The target is a Nudix hydrolase domain-containing protein from Actinomycetes, and the binder is a 67-residue minibinder.

Target sequence: MAAYAVCVRDGRMLLARWVARDGARRWTLPGGGMEHGEDPYDTVVREAEEETGYTVEPVALLGLDSIRRAYPRPLGSQADFHGLRIVYEGRVTRGELRHETGGSTDMAAWHPLEAVPGLERVGLVDVGLRLWRERPAAGRAATDDGTPCLPREMNEE

Starting binder sequence: RKKAESGNLLFNSSKTGNKFPAQLLPSPDGYEIILDEPITEEEKEEVLEFLEEVFDIEPEDVKFILV

Structure prediction before any mutation:
């Protein structure tokens, strides 16, 4: 399970830039995977401080994003992955923007909301922005995070 | 530190034909694979190979936890 924050201030969205294994760089929400026994609120606080330098406080639950991936590996064991992403609205309360060193992200920045569609980004950014704007009562999110599956997906059978 | 992969996996072993659920969780020292029943050493090797190839997780950073 993972937890993320949508932080909007002065018409700008706080994002962190993820560096993929192949060197590609994609903007994502502050947050990440929950450690064993960790509350998702605390996950957001911990990951956002690491990635952005800010103390981010979750102030509302925006929704849940259920993500499923098939890995139909021809030469290895097959796997079916199911992740749950908890999406909060976050508020920056302290700290100064800084870039993470030694982690999976290399940069943090505030992006104008109108500029977000032009960013190279993971689908989670669009899910988060939609949840923030629409605030659906049941917190239901689209499952499109932009992460590709392996070459053969379950939905092709 | 940001952890990109966390969730539930259902493995289907290509060598034994067994299906088994596992939870993939981050930890301070790497990652944990949580199992509800024992799996064979061959099945553990398949899980480690999957984690390395798909999630770029090094085998030495993985702990298997039987609950």
């Amino acid at each position: 399970m993972a937890a993320y924050a949508v932080c909007v201030r002065d018409g700008r969205m706080l994002l962190a830039r993820w560096v993929a294994r192949d060197g590609a760089r994609r903007w994502t929400l502050p947050g990440g995977g929950m450690e064993h026994g960790e509350d998702p609120y605390d996950t957001v606080v911990r990951e956002a401080e690491e990635e952005t330098g800010y103390t981010v406080e979750p102030v509302a639950l925006l929704g849940l994003d259920s993500i499923r991936r098939a890995y139909p590996r021809p030469l290895g064991s097959q796997a079916d992955f199911h992740g749950l992403r908890i999406v909060y609205e976050g508020r920056v309360t302290r700290g100064e923007l800084r870039h993470e060193t030694g982690g999976s992200t290399d940069m943090a920045a505030w992006h104008p909301l109108e500029a977000v569609p032009g960013l190279e980004r993971v689908g989670l950014v669009d899910v988060g922005l939609r949840l923030w704007r629409e605030r659906p009562a049941a917190g239901r999110a689209a499952t499109d995070d932009g992460t590709p599956c392996l070459p053969r997906e379950m939905n092709e059978e | 530190r940001k952890k990109a992969e966390s969730g539930n996996l259902l493995f289907n072993s290509s060598k034994t034909g067994n299906k088994f659920p596992a939870q993939l969780l981050p930890s301070p020292d790497g990652y944990e694979i949580i199992l509800d029943e024992p799996i064979t050493e061959e099945e553990k090797e398949e899980v480690l190979e999957f984690l390395e190839e798909v999630f770029d997780i090094e085998p030495e950073d993985v702990k298997f936890i039987l609950v």

The site centers on a target strand whose Gln78, Asp80 and His82 pair, backbone to backbone, with the binder's first strand. Alongside, the binder's helix covers target Tyr71, Arg73, Ala79 and Phe81, while its second strand meets the target stretch from Gly33 to His36.

All structures and outcomes here come from computational prediction and assessment of the interface, not from measurement. Each candidate is compared with the baseline, the best design up to that point.

## Candidate 1: N12K

N12K is computed to be favorable and enters the baseline. In the binder's first strand, Asn12 and Lys12 make the same backbone hydrogen bond with target Gln78. The new contact lies nearby, where binder Ser14 settles against target Gly76, so the benefit may be indirect.

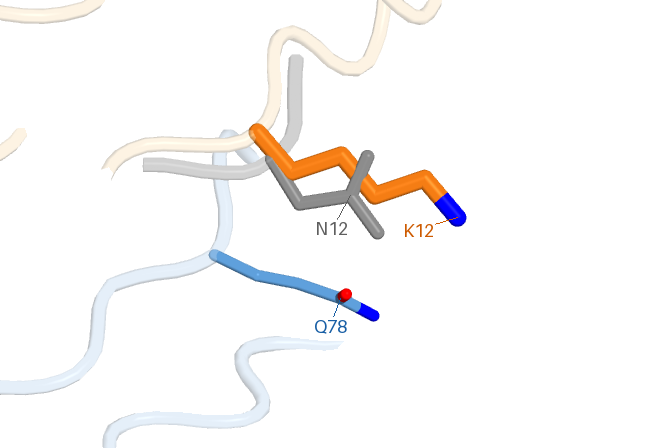
N12K beside target Gln78, with the old side chain in gray, the new one in orange and the target in blue. Only one of the repeated predictions is pictured each time, with dashes for its possible hydrogen bonds; some don't hold up in repeat predictions, and the text doesn't count them.

## Candidate 2: L25Q

L25Q comes out neutral in the calculation, so Leu25 stays. This second-strand leucine rests against target His36. Glutamine preserves that packing and adds a hydrogen bond to the histidine, while the backbone of binder Arg1 gains one to target Ser104. The added bonds may only repay the cost of removing polar groups from water.

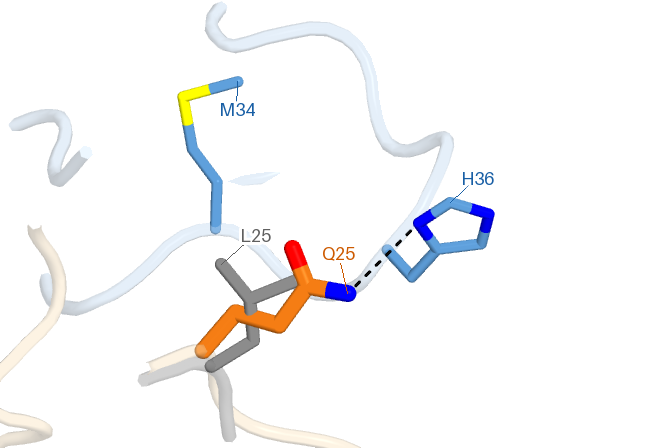
L25Q with target Met34 and His36.

## Candidate 3: N8P/E32V/E46Y

N8P/E32V/E46Y is computed to be strongly unfavorable and is dropped. In the baseline, binder Asn8 pairs with the backbone of target His82, Glu32 grazes target His36, and Glu46 lies against target Ser77. The variant cannot be placed reliably. Proline lacks an amide hydrogen and fits strands poorly, making it a plausible but unisolated cause.

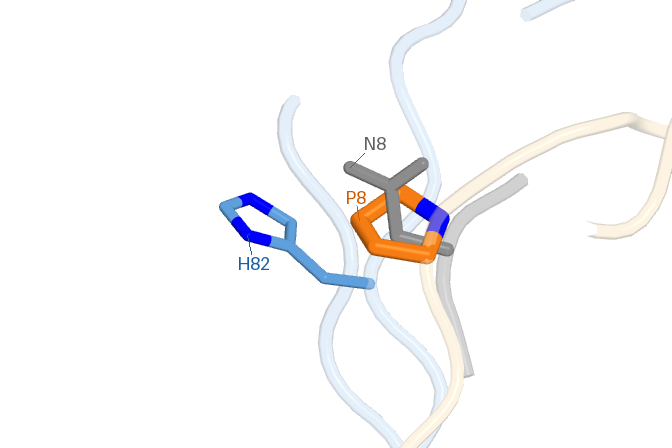
N8P next to target His82.

## Candidate 4: R1G/E5P/E49D

The prediction for R1G/E5P/E49D is favorable, and all three carry forward. Binder Arg1 contacts target Gly102, whereas Gly1 uses its backbone to hydrogen-bond with target Glu50, Glu100 and Ser104. Removing the side chain may let the amino terminus approach this acidic patch. Binder position 5 trades target Met154 for Phe81, and Ser6 loses its backbone pairing with target Met1. Binder Asp49, like the glutamate before it, only skirts target Arg73. The contacts point to the N-terminal changes without separating them.

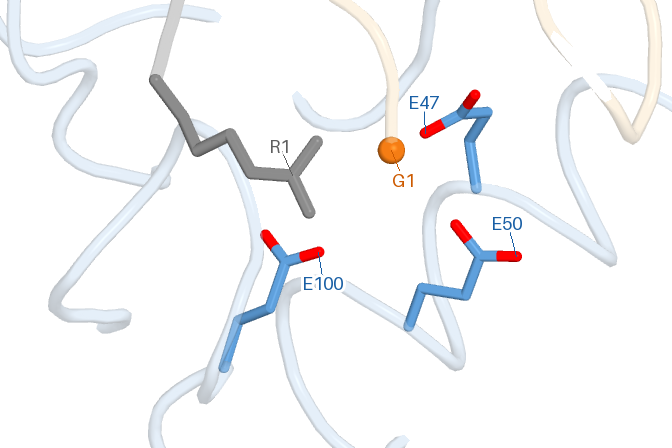
R1G near target Glu47, Glu50 and Glu100, with the two binders overlaid.

## Candidate 5: L10Y/P26T/E53Y

Together, L10Y/P26T/E53Y are computed to be highly unfavorable, and the baseline stands. No dependable pose emerges. Beforehand, binder Leu10 pairs with target Asp80, Pro26 sits on target Gly33, Met34 and Glu35, and Glu53 forms a salt bridge with target Arg73. Tyrosine cannot replace that negative charge, which may account for part of the loss.

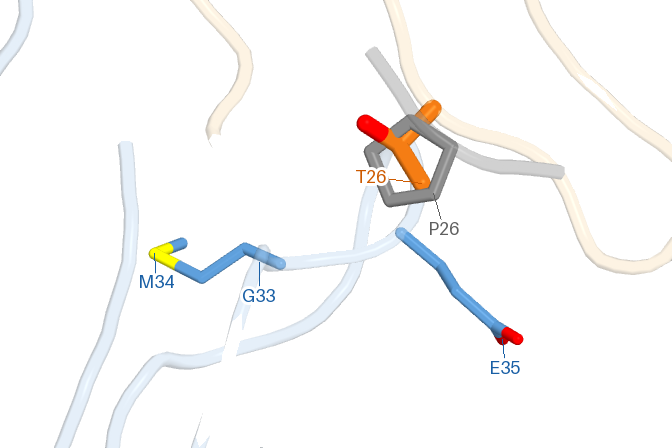
P26T with target Gly33, Met34 and Glu35.

## Candidate 6: G7T/S27L/V54A

G7T/S27L/V54A has a large unfavorable computed effect and is set aside. Binder Gly7 lies just within reach of target Met1 and Phe81 through Gly83, where a branched side chain may not fit. Alanine would also shorten binder Val54's reach toward target Tyr71, while Ser27 has little contact with target Glu35 to lose. With the variant's placement uncertain, these remain inferences.

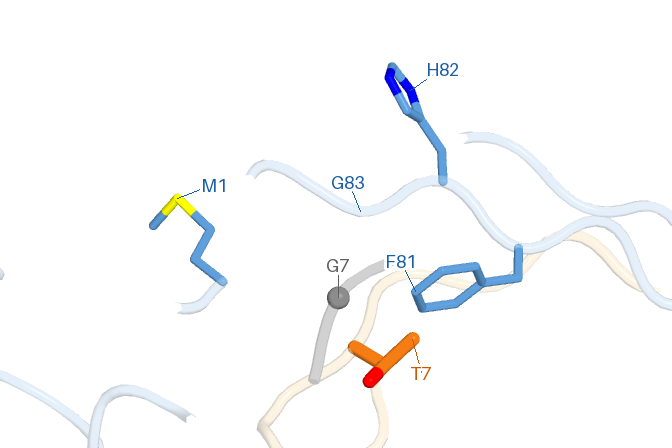
G7T among target Met1, Phe81, His82 and Gly83.

## Candidate 7: L9M/L25I/P26S

L9M/L25I/P26S is computed to be unfavorable and is not kept. Binder positions 9 and 25 retain their respective target partners, Phe81 and His36. Ser26 exchanges proline's packing along target Gly33 to Glu35 for a backbone hydrogen bond with His36, and binder Ser6 pairs with target Met1 again. Lost nonpolar contact may outweigh these bonds, though either accompanying substitution could contribute.

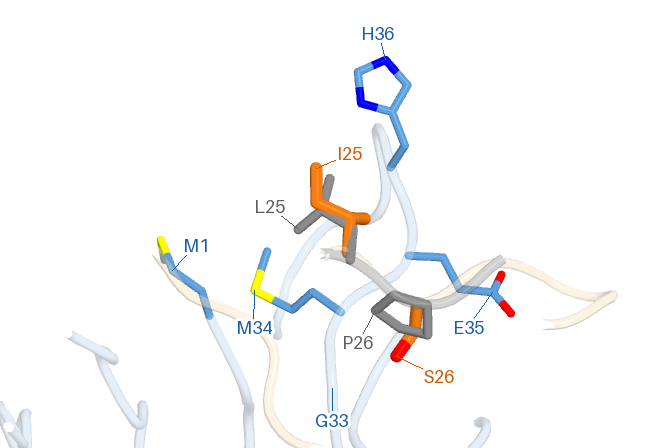
P26S and L25I with target Met1 and Gly33 through His36.

## Candidate 8: N8T

A favorable computed result brings N8T into the baseline. Binder Thr8 keeps asparagine's backbone pairing with target His82, so the contacts do not explain the gain. Threonine's beta-branched side chain generally suits strands and may steady this one for pairing.

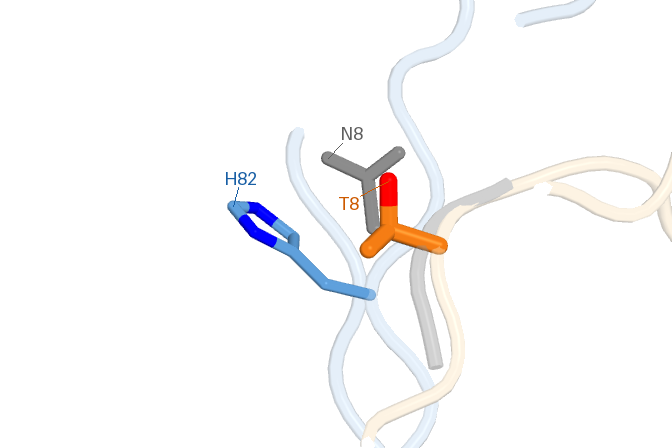
N8T beside target His82.

## Candidate 9: K2W/L10M/F50W

K2W/L10M/F50W is rejected as strongly unfavorable in the calculation. Baseline Phe50, on the binder's helix, fits against target Tyr71, Arg73 and Ala79, while Lys2 lightly brushes target Gly33, Glu47 and Ser104. Tryptophan could be too bulky at either position. Methionine could in principle preserve Leu10's backbone bond with target Asp80, but there is no trustworthy pose to check.

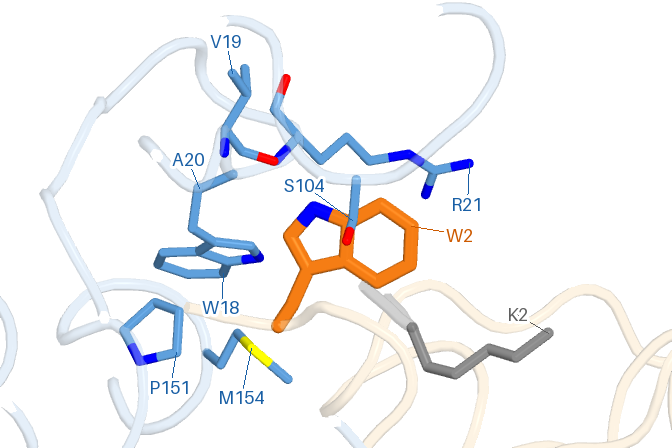
K2W in an overlay with nearby target residues, including Trp18, Arg21 and Ser104.

## Candidate 10: F11M/P26V/E58D

F11M/P26V/E58D is computed to be favorable and becomes the baseline. Binder Val26 hydrogen-bonds to the backbone of target His36 while retaining packing against Met34 and Glu35, combining features that serine and proline offer separately. Binder Met11 still covers target Ala79, and Asp58 adds packing to the existing salt bridge with target Arg21.

The binder's N-terminus also rearranges. Lys2 now meets target Thr28 and bonds to the Leu29 and Gly31 backbones, while Gly1 and Lys3 release target Ser104 and Pro5 leaves target Phe81. No single substitution can take the credit.

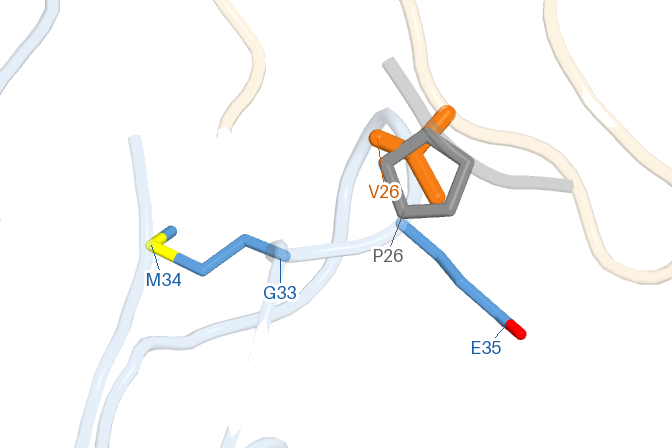
P26V against target Gly33, Met34 and Glu35.

## Candidate 11: P21L

For P21L the computed effect is unfavorable, so proline remains. Neither residue at this second-strand position holds a persistent contact with the target. Yet binder Lys2 leaves target Thr28, Leu29 and Gly31, instead bonding through its backbone to Gly33 and Glu47, and binder Gly1 regains target Ser104. Proline's rigidity may support the interface from a distance.

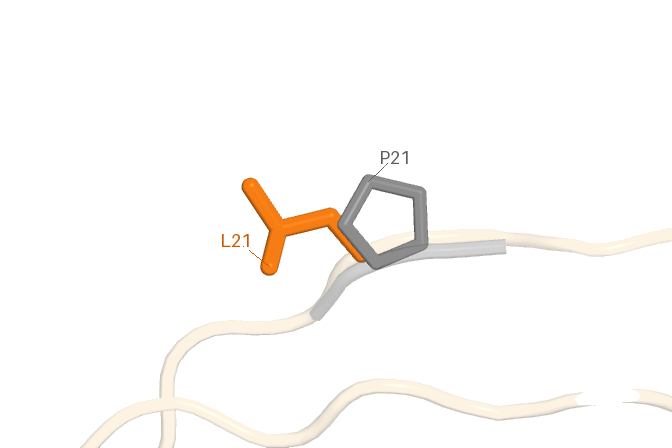
P21L, with no target residue near enough to show.

## Candidate 12: S13R/S14D/E46L/F50M

S13R/S14D/E46L/F50M is computed to be very unfavorable, and none of it is retained. In the baseline, binder Ser13 and Glu46 adjoin target Ser77, Ser14 touches target Gly76, and Phe50 spans target Tyr71, Ala79 and Phe81. Losing a ring from that aromatic patch could be costly, but four simultaneous changes and an unresolved pose leave the cause open.

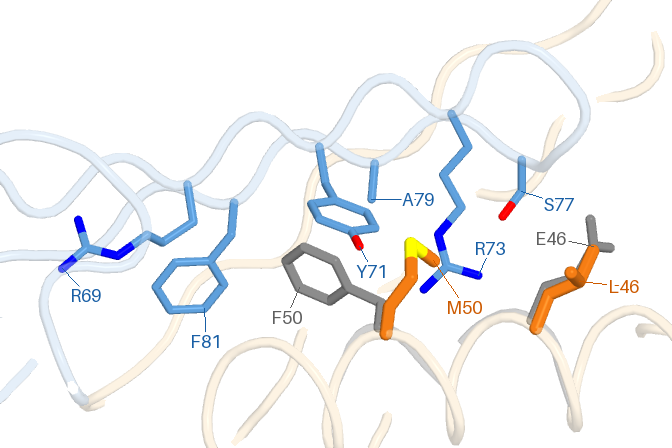
F50M and E46L in an overlay with target Arg69, Tyr71, Arg73, Ser77, Ala79 and Phe81.

## Candidate 13: K12M

K12M is sharply unfavorable in the prediction, and Lys12 stays. Methionine keeps the backbone bond with target Gln78 and adds packing there. Farther away, binder Gly1 loses its bond to target Glu50, and Lys2 loses target Thr28 and Leu29. Lysine's charge may matter at position 12, although the local contacts do not explain so large a penalty.

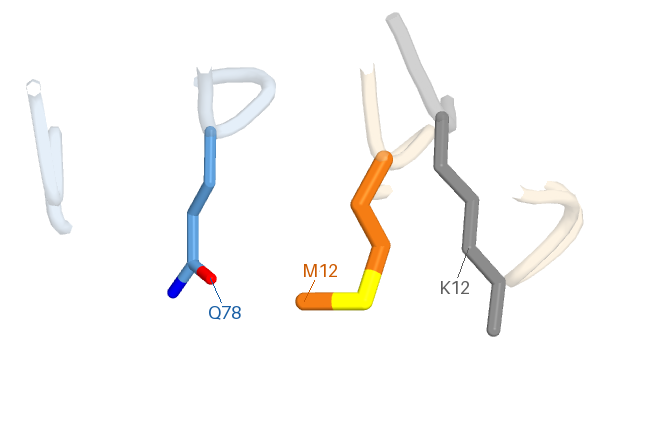
K12M next to target Gln78.

## Candidate 14: L9Y

L9Y is computed to be unfavorable by a wide margin and is discarded. Binder Leu9 nestles against target Ala79 and Phe81, whereas tyrosine keeps only Phe81 and the pose shifts. Contacts appear elsewhere, including with target Arg21 and Arg73, but the binder's N-terminus loses its hold on target Glu50, Thr28 and Leu29. The larger, hydroxyl-bearing ring probably fits this nonpolar space poorly.

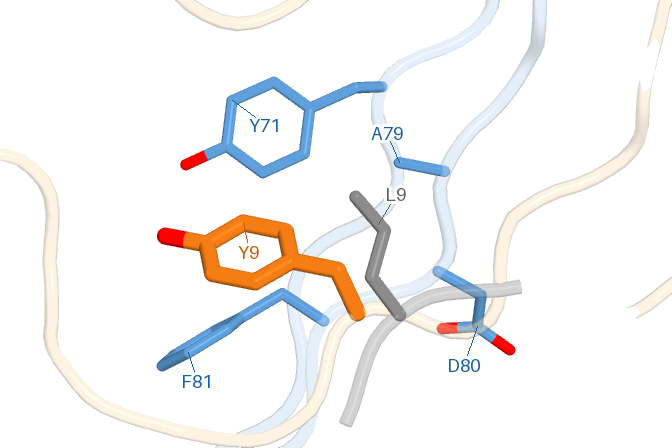
L9Y with target Tyr71, Ala79, Asp80 and Phe81.

## Candidate 15: F55D

The calculation finds F55D strongly unfavorable, leaving the baseline unchanged. At the end of the binder's helix, Phe55 leans on target Phe81. Aspartate gives this up for a salt bridge with target Arg69. The ion pair apparently cannot compensate for lost hydrophobic packing and a charge placed near an aromatic surface.

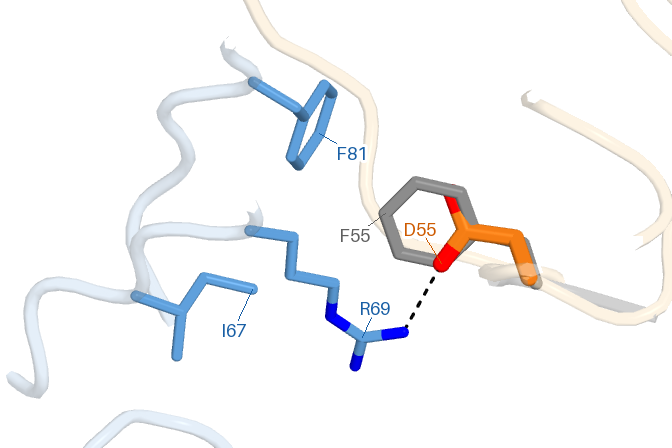
F55D near target Ile67, Arg69 and Phe81.

## Candidate 16: L10Y/S14G/S27M

L10Y/S14G/S27M is computed to be unfavorable and goes no further. Binder Tyr10 preserves the backbone bond with target Asp80, Gly14 loosens serine's contact with target Gly76, and Met27 stays at the fringe of target Glu35 and His36. Binder Pro5 also moves from target Ala2 to Phe81. These modest changes identify no clear cause.

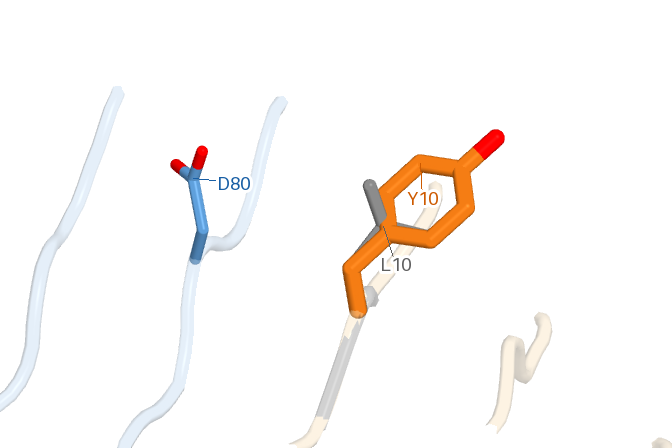
L10Y beside target Asp80.

## Candidate 17: K2R/S14G/E32T/F55M

With K2R/S14G/E32T/F55M the computed change is favorable, and all four join the baseline. Binder Arg2 keeps lysine's salt bridge with target Glu51 and its bonds to Leu29, Gly31 and Ser104, adding a hydrogen bond to Thr28. Its guanidinium group seems well suited to this cluster of oxygen acceptors.

Binder Met55 maintains nonpolar contact with target Phe81 and also reaches Arg69. Gly14 has only glancing contact with target Gly76 and Ser77, and position 32 has no lasting target partner before or after. Arg2 and Met55 are the likeliest contributors, though neither is tested alone.

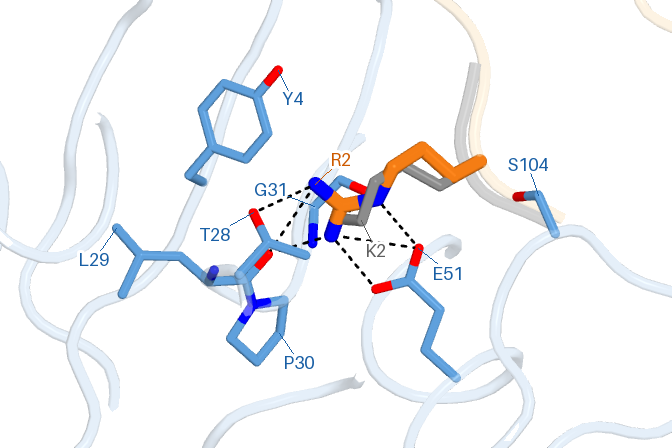
K2R among target Tyr4, Thr28 through Gly31, Glu51 and Ser104.

## Candidate 18: R2H/K3H/K12N

R2H/K3H/K12N is computed to be heavily unfavorable and is not adopted. Binder His2 rests on target Tyr4 and Gly31 and keeps bonds to Gly31 and Ser104, but loses Thr28, Leu29 and the Glu51 salt bridge. Histidine is shorter than arginine and mostly neutral, which could explain this. Binder His3 retains backbone pairing with target Gly33. Asn12 still pairs with target Gln78 and swaps packing for a hydrogen bond there, but it reverses an earlier favorable substitution and may share responsibility.

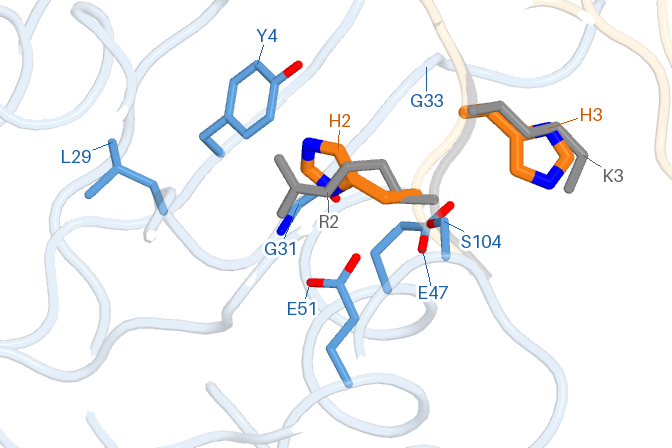
R2H and K3H with target Tyr4, Leu29, Gly31, Gly33, Glu47, Glu51 and Ser104.

## What the predictions favor

Candidate 17 is the best design overall, computed to be far more favorable than the start, with a confidently predicted interface. It carries R1G/K2R/E5P/N8T/F11M/N12K/S14G/P26V/E32T/F55M/E58D.

Final binder sequence: GRKAPSGTLLMKSGKTGNKFPAQLLVSPDGYTIILDEPITEEEKEEVLDFLEEVMDIDPEDVKFILV

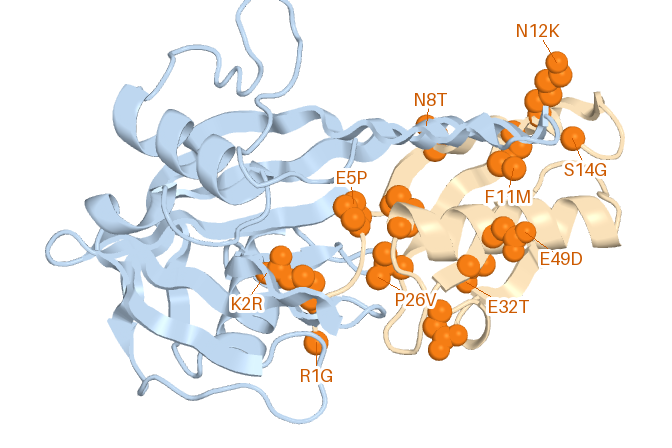
The final complex, with the target in pale blue, the binder in pale orange and side chains that differ from the start as orange spheres.

The predictions favor a binder strand that pairs through positions 8, 10 and 12 with target His82, Asp80 and Gln78. Side chains matter even though these are backbone bonds: single substitutions support threonine over asparagine at 8, and lysine over asparagine or methionine at 12.

Next to that strand, target Tyr71, Ala79 and Phe81 are best served by nonpolar cover, supplied by binder Leu9, Met11, Leu24, Phe50, Val54 and Met55. Acidic residues sit around the edge, with binder Glu53 facing target Arg73, and Glu52 and Asp58 facing target Arg21.

Grouped substitutions suggest further preferences. At the binder's N-terminus, these are a small residue at 1 near target Glu50 and Glu100, and a long, positively charged one at 2 reaching target Glu51 and the Leu29 and Gly31 backbones. At binder position 26, a nonpolar residue with a free backbone amide, such as valine, can both cover target Met34 and Glu35 and bond with His36.

The predictions disfavor tyrosine at binder position 9, aspartate at 55 and leucine in place of Pro21. With less certainty, they also argue against proline in the pairing strand and against replacing Phe50 or Glu53. An added hydrogen bond or salt bridge is no assurance of better predicted binding, particularly when it comes at the expense of hydrophobic packing or the N-terminal contacts.